# A helical minibinder against RsfS

A tryptophan sits on a strand of the ribosomal silencing factor RsfS from Bacteroidota, amid a patch of aromatic and aliphatic side chains bordered by acidic ones. A 63-residue minibinder lays its second helix across this site. All structures and outcomes here are computed predictions, with no experiment behind them.

Target sequence: MRKKDRSTSSLQYSKTGLVIDSIQDKKGEDIVVLNLEHIPDTASNQFIICQADSTTQVRAIANNIIDRLDDEMNEVPYSKEGLDRCEWVLVDYIDTVIHIFTKEKRNFYQLEDLWHDAVMEAIPNIN

Starting binder: MSELEKKKEKVDKKLDELIEKYEKIEDSEEARDKVATYMIFKMLLRRMDSIEEAELLFEIINQ

Computed backbone of the complex, before any changes:
């Protein structure tokens, strides 16, 4: 019996993996992946949430994600929110939505707590 | 600008007003949840292709 090539380790060259790497490139921290596929009220498969020390760093993270997904996967965002203040930036790729907060706003909103039923994976910080 | 785009701009401005209002409320899980919900609504609004959906969202957020 031949091994199925479609049994994908989707993270091997996945959009999720690239997003995480792009966040880490700019020293984004406390990365959480929320799987929402089993929750009927959402229009996306997952949220990726992270934080940064400043609005400048939030912008740098957002721009790096956008640039790398365009360059490496030929994907552009469907829409973006929050780039005028960069305290909470939302980048919408339809199946995946990325949320980038300053630490203050991450602590204030605790967005991941809204989705108690989500399957959560915390990505270790690289230091 | 299309009627859909005009409607979506109106709803988007209302969402911004609500976010600003509730962002200022401290120590309220409800206010925090409202801001998060309205941010998600802004995302969904941009995806909408229907005046009827945008009008329904406007009704919901004005309650």

That tryptophan is the target's Trp88. Every edit is made in the binder and judged against the running best.

## Round 1: Arg47→Lys

Arg47→Lys gives what is predicted to be a far worse binder. The arginine, on helix 2, forms a salt bridge with target Asp92, hydrogen-bonds to target Ser44 and the backbone of Ala43 and Ile94, and rests against Tyr78 and Ile94. With lysine, no reliable binding pose emerges. Charge alone seems insufficient, probably because an amine cannot reproduce the guanidinium group's spread of hydrogen bonds.

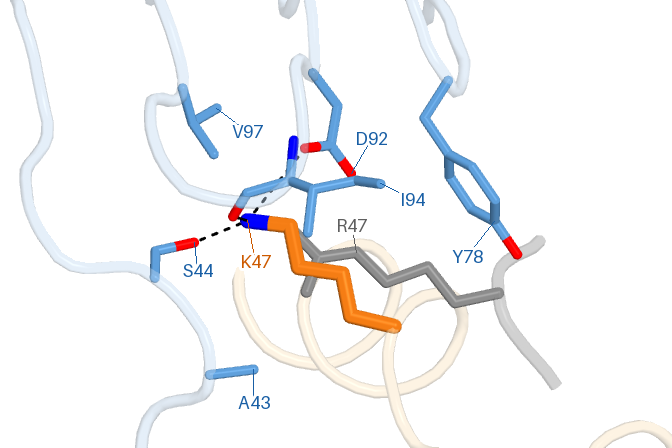
Arg47→Lys, with the old side chain gray, the new one orange, and target residues including Ser44, Asp92 and Ile94 blue. Here and below, any dashes link polar atoms that lie close in one sampled model; the description keeps to bonds found in a majority of the models.

## Round 2: Arg32→Ser, Ala36→Ile and Arg46→Asn

The predicted effect of Arg32→Ser, Ala36→Ile and Arg46→Asn on binding is favorable. Ser32 stays against target Phe108 and Tyr109 but loses the hydrogen bond to Gln110. Where alanine met only target Trp88, Ile36 also reaches Tyr109, Leu111 and Leu114. Asn46 trades a salt bridge with target Glu81 for hydrogen bonds to Ser79 and Glu81.

Extra hydrophobic burial is a plausible explanation, though no edit is tested alone. All three pass into the running best.

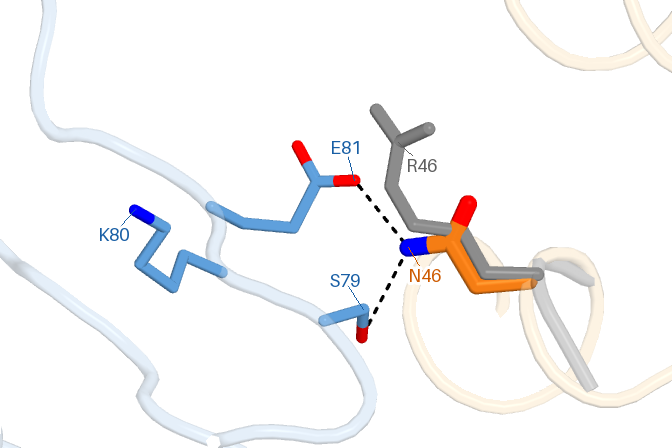
Arg46→Asn beside target Ser79, Lys80 and Glu81.

## Round 3: Met43→Tyr

With Met43→Tyr, affinity is expected to fall sharply. The binder's methionine lies on the target's strands against Leu90, Asp92 and Val97, while the tyrosine variant cannot be placed with confidence. A rigid ring presumably fits poorly where a flexible chain can settle.

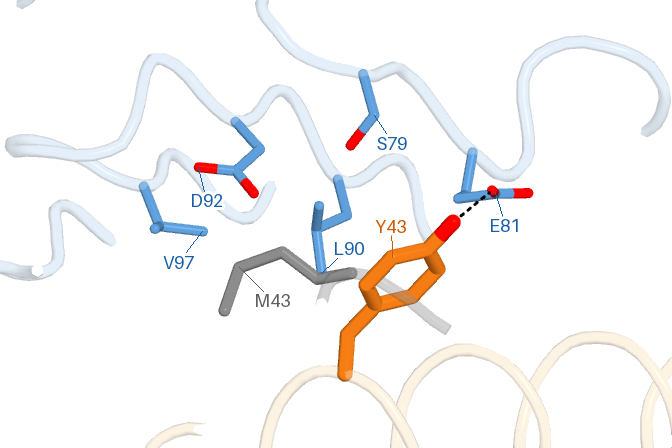
Met43→Tyr near target Leu90, Asp92 and Val97.

## Round 4: Glu23→Gly

Upon Glu23→Gly, the complex is predicted to form about as readily as before. The glutamate reaches from helix 1 to pair with target Arg85, whereas glycine makes no lasting contact. That salt bridge appears to contribute little, as is common when water competes for the charges. The running best keeps Glu23.

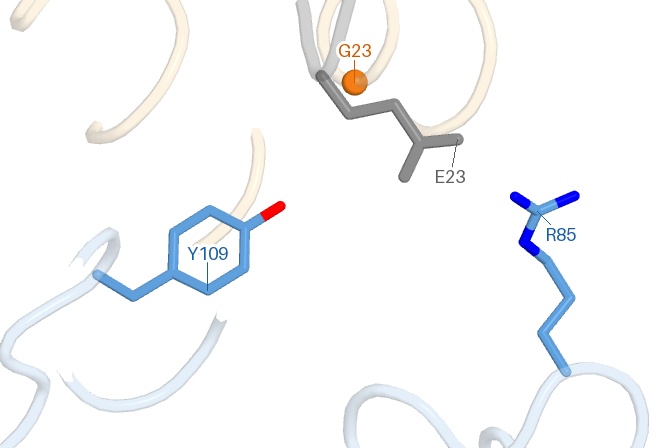
Glu23→Gly with target Arg85 and Tyr109.

## Round 5: Arg47→Ala

Arg47→Ala is modelled as a much poorer binder. Alanine can supply neither the salt bridge to target Asp92 nor the hydrogen bonds to the neighboring loops, and no convincing complex remains. The arginine looks like an anchor.

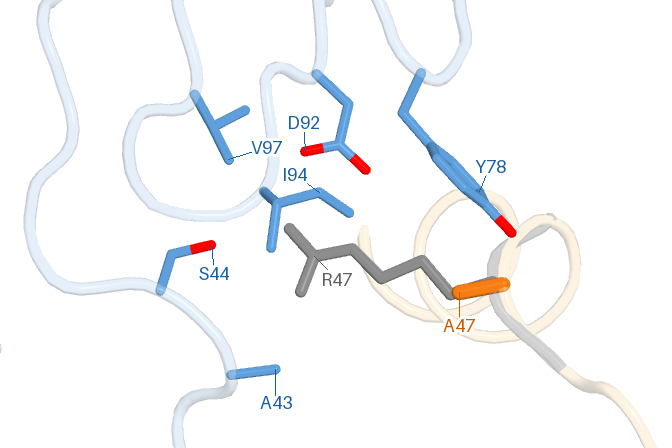
Arg47→Ala, laid onto the earlier design's pose, near target Ser44, Asp92 and Ile94.

## Round 6: Met39→Arg

The computed effect of Met39→Arg on binding is detrimental. Methionine leans on target Trp88, but arginine lies against Glu81, with the binder in a different pose. A charged group may be unwelcome beside the hydrophobic patch and drawn toward the acid instead.

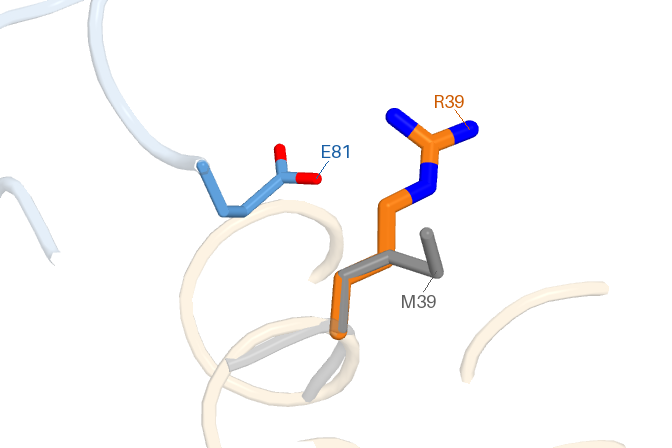
Met39→Arg beside target Glu81, with the old binder laid onto the new pose.

## Round 7: Arg47→Trp

With Arg47→Trp, predicted affinity drops steeply. The arginine's network around target Ser44 and Asp92 gives way to no dependable pose. An indole offers a broad surface but no charge, so bulk does not seem to substitute either.

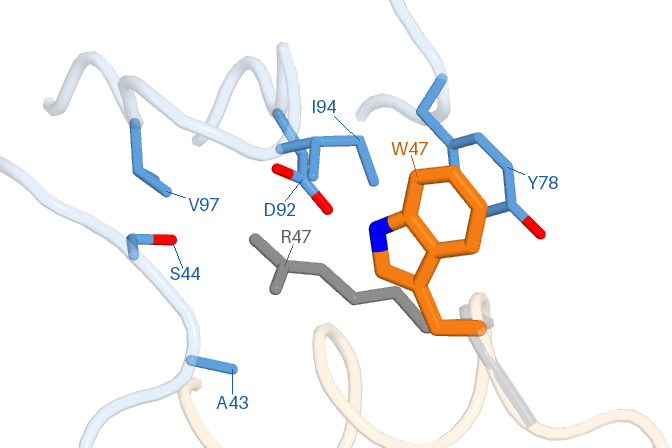
Arg47→Trp, laid onto the earlier design's pose, among target Tyr78, Asp92 and Ile94.

## Round 8: Lys42→Met

After Lys42→Met, the complex is expected to form far less readily. The lysine runs alongside target Glu81 and makes a salt bridge with it, and the variant's placement is uncertain. Since methionine keeps much of the length, the missing charge is the likely cause.

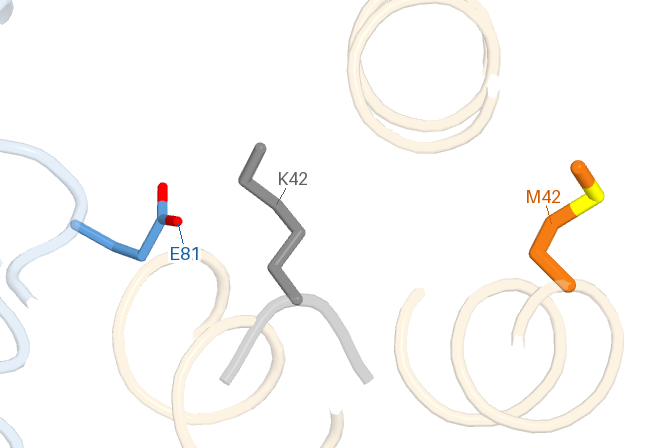
Lys42→Met, laid onto the earlier design's pose, opposite target Glu81.

## Round 9: Ser32→Asp, Ile36→Ala and Met39→Pro

Ser32→Asp, Ile36→Ala and Met39→Pro make for a far weaker predicted binder. The pose changes, and these positions leave the patch around target Trp88, Phe108 and Tyr109. Ala36 now meets target Arg85, which Asp32 only grazes, and Pro39 just brushes target Glu81. Proline may distort helix 2 while alanine gives up burial, but the blame cannot be apportioned.

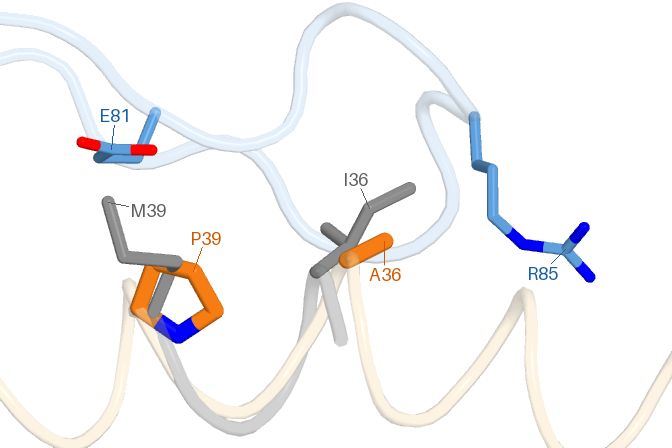
Ile36→Ala and Met39→Pro near target Glu81 and Arg85, with the old binder laid onto the new pose.

## Round 10: Glu23→Met, Lys42→His and Arg47→Tyr

The modelled effect of Glu23→Met, Lys42→His and Arg47→Tyr on binding is severely detrimental. The original residues pair with target Arg85, Glu81 and Asp92, respectively, and the variant finds no credible pose. The earlier single edits point to positions 42 and 47 more than to 23.

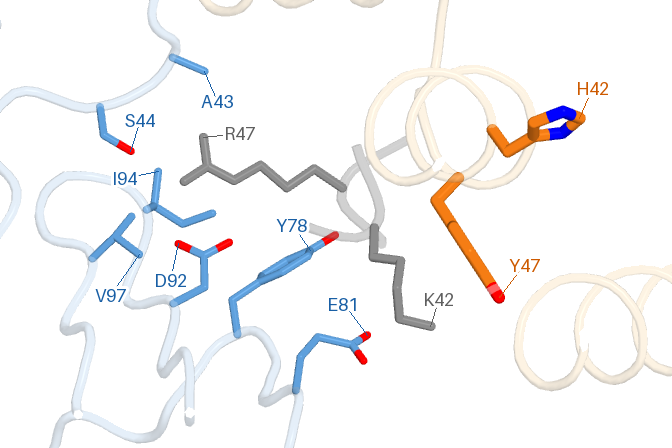
Arg47→Tyr and Lys42→His, laid onto the earlier design's pose, with target Tyr78, Glu81 and Asp92.

## Round 11: Met39→Tyr

With Met39→Tyr, affinity is predicted to decrease greatly. Methionine's contact with target Trp88 is replaced by no well-defined interface. Taken with the arginine result, this suggests a spot suited to a slim, nonpolar side chain.

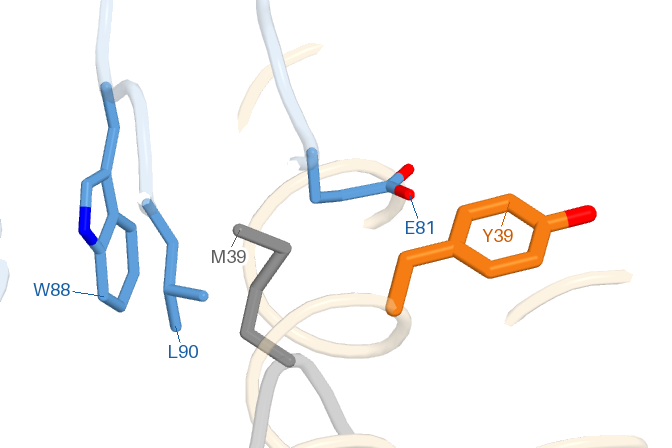
Met39→Tyr beside target Glu81, Trp88 and Leu90.

## Round 12: Ser32→Asp, Lys42→Tyr and Arg47→Lys

Upon Ser32→Asp, Lys42→Tyr and Arg47→Lys, the modelled complex forms much less readily. The old residues engage the target's Phe108 and Tyr109, its Glu81 and its Asp92 region, respectively, while the variant has no trustworthy pose. Arg47→Lys was very costly alone and could account for this, so little can be said about the other edits.

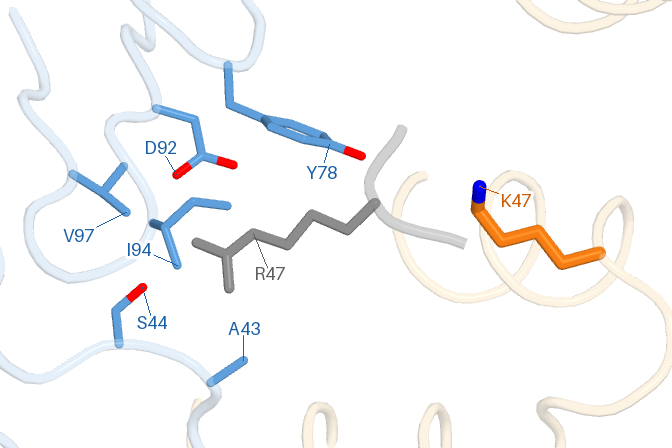
Arg47→Lys, laid onto the earlier design's pose, near target Ser44, Asp92 and Ile94.

## Round 13: Ser32→Arg

Ser32→Arg yields a better predicted binder and joins the running best. Both side chains touch target Phe108 and Tyr109, and the original hydrogen bond to Gln110 does not return, so the contacts do not explain the gain. Arginine may simply cover the rings more fully. Because this restores the starting residue, the benefit in round 2 probably comes from Ile36, Asn46 or both.

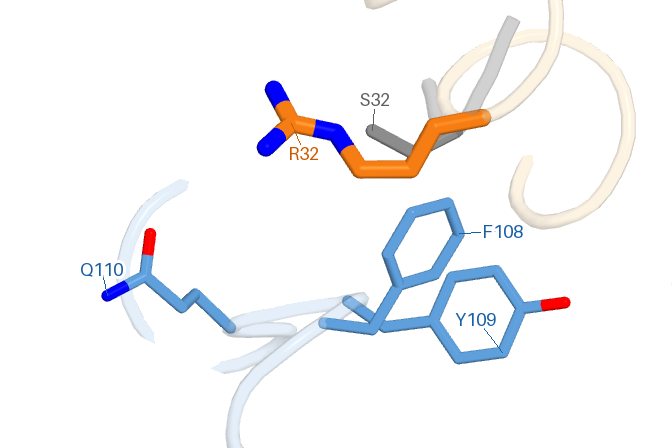
Ser32→Arg with target Phe108, Tyr109 and Gln110.

## Round 14: Glu23→Asp, Arg32→Phe and Met39→Tyr

The expected effect of Glu23→Asp, Arg32→Phe and Met39→Tyr on binding is strongly unfavorable. Beforehand, Glu23 pairs with target Arg85, Arg32 covers target Phe108 and Tyr109, and Met39 touches target Glu81, Trp88 and Leu90. Afterward, the binder cannot be positioned reliably. Tyr39 did as much alone, which leaves the effect of Phe32 unknown.

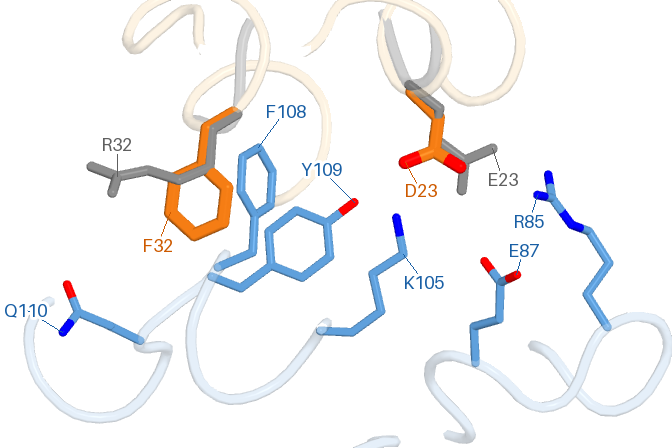
Arg32→Phe and Glu23→Asp, laid onto the earlier design's pose, near target Arg85, Phe108 and Tyr109.

## Round 15: Glu23→Asp

With Glu23→Asp alone, computed affinity decreases. The shorter acid leaves target Arg85 for a salt bridge with Lys105 and a hydrogen bond to Tyr109, and comes close to the target's negatively charged Glu87. Since glycine was tolerated here, this repulsion is a likelier cause than the loss of Arg85. Glu23 stays.

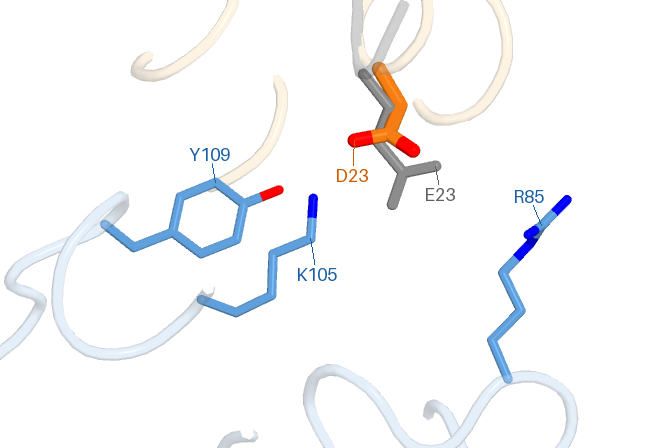
Glu23→Asp among target Arg85, Lys105 and Tyr109.

## Round 16: Ile40→Phe

Upon Ile40→Phe, the complex is predicted to form more readily. In the running best, isoleucine scarcely reaches target His99, whereas phenylalanine nestles among target Phe47, His99, Leu111 and Trp115. The ring appears to fill a largely aromatic hollow, and the edit is kept.

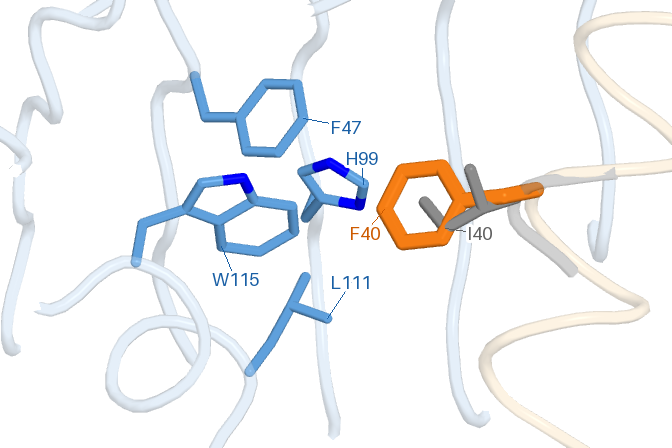
Ile40→Phe with target Phe47, His99, Leu111 and Trp115.

## The design with Ala36→Ile, Ile40→Phe and Arg46→Asn

The best design overall carries these three edits. Its interface is modelled confidently, and it is predicted to bind far better than the start.

Final binder: MSELEKKKEKVDKKLDELIEKYEKIEDSEEARDKVITYMFFKMLLNRMDSIEEAELLFEIINQ

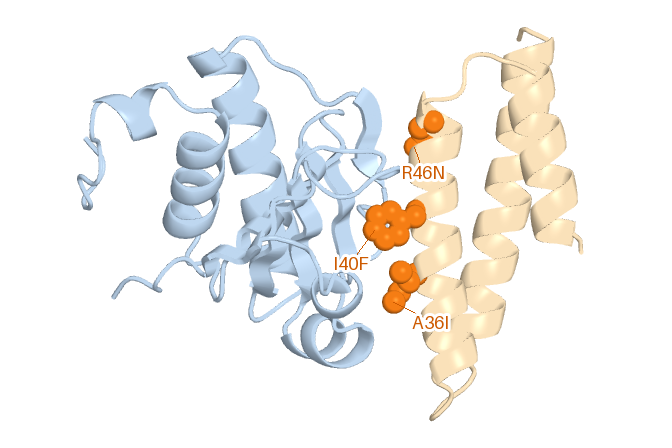
The whole final complex, with the target pale blue, the binder pale orange, and side chains that differ from the start as orange spheres.

## What RsfS wants from a binder

The predictions favor a helix that matches both the polar and the hydrophobic parts of the site. On the polar side, they call for arginine at binder position 47, engaging target Asp92 and the adjacent loops, and lysine at 42, opposite target Glu81. Asn46 is compatible with target Ser79 and Glu81, though its own contribution is unresolved.

Across the hydrophobic patch, they favor flexible methionines at binder positions 39 and 43, phenylalanine at 40, probably isoleucine at 36 against target Trp88, and arginine over serine at 32. They argue against replacing the binder's Arg47 even with lysine, removing the charge at 42, placing tyrosine at 39 or 43, or putting arginine at 39. The salt bridge from binder Glu23 appears dispensable, but aspartate there is best avoided.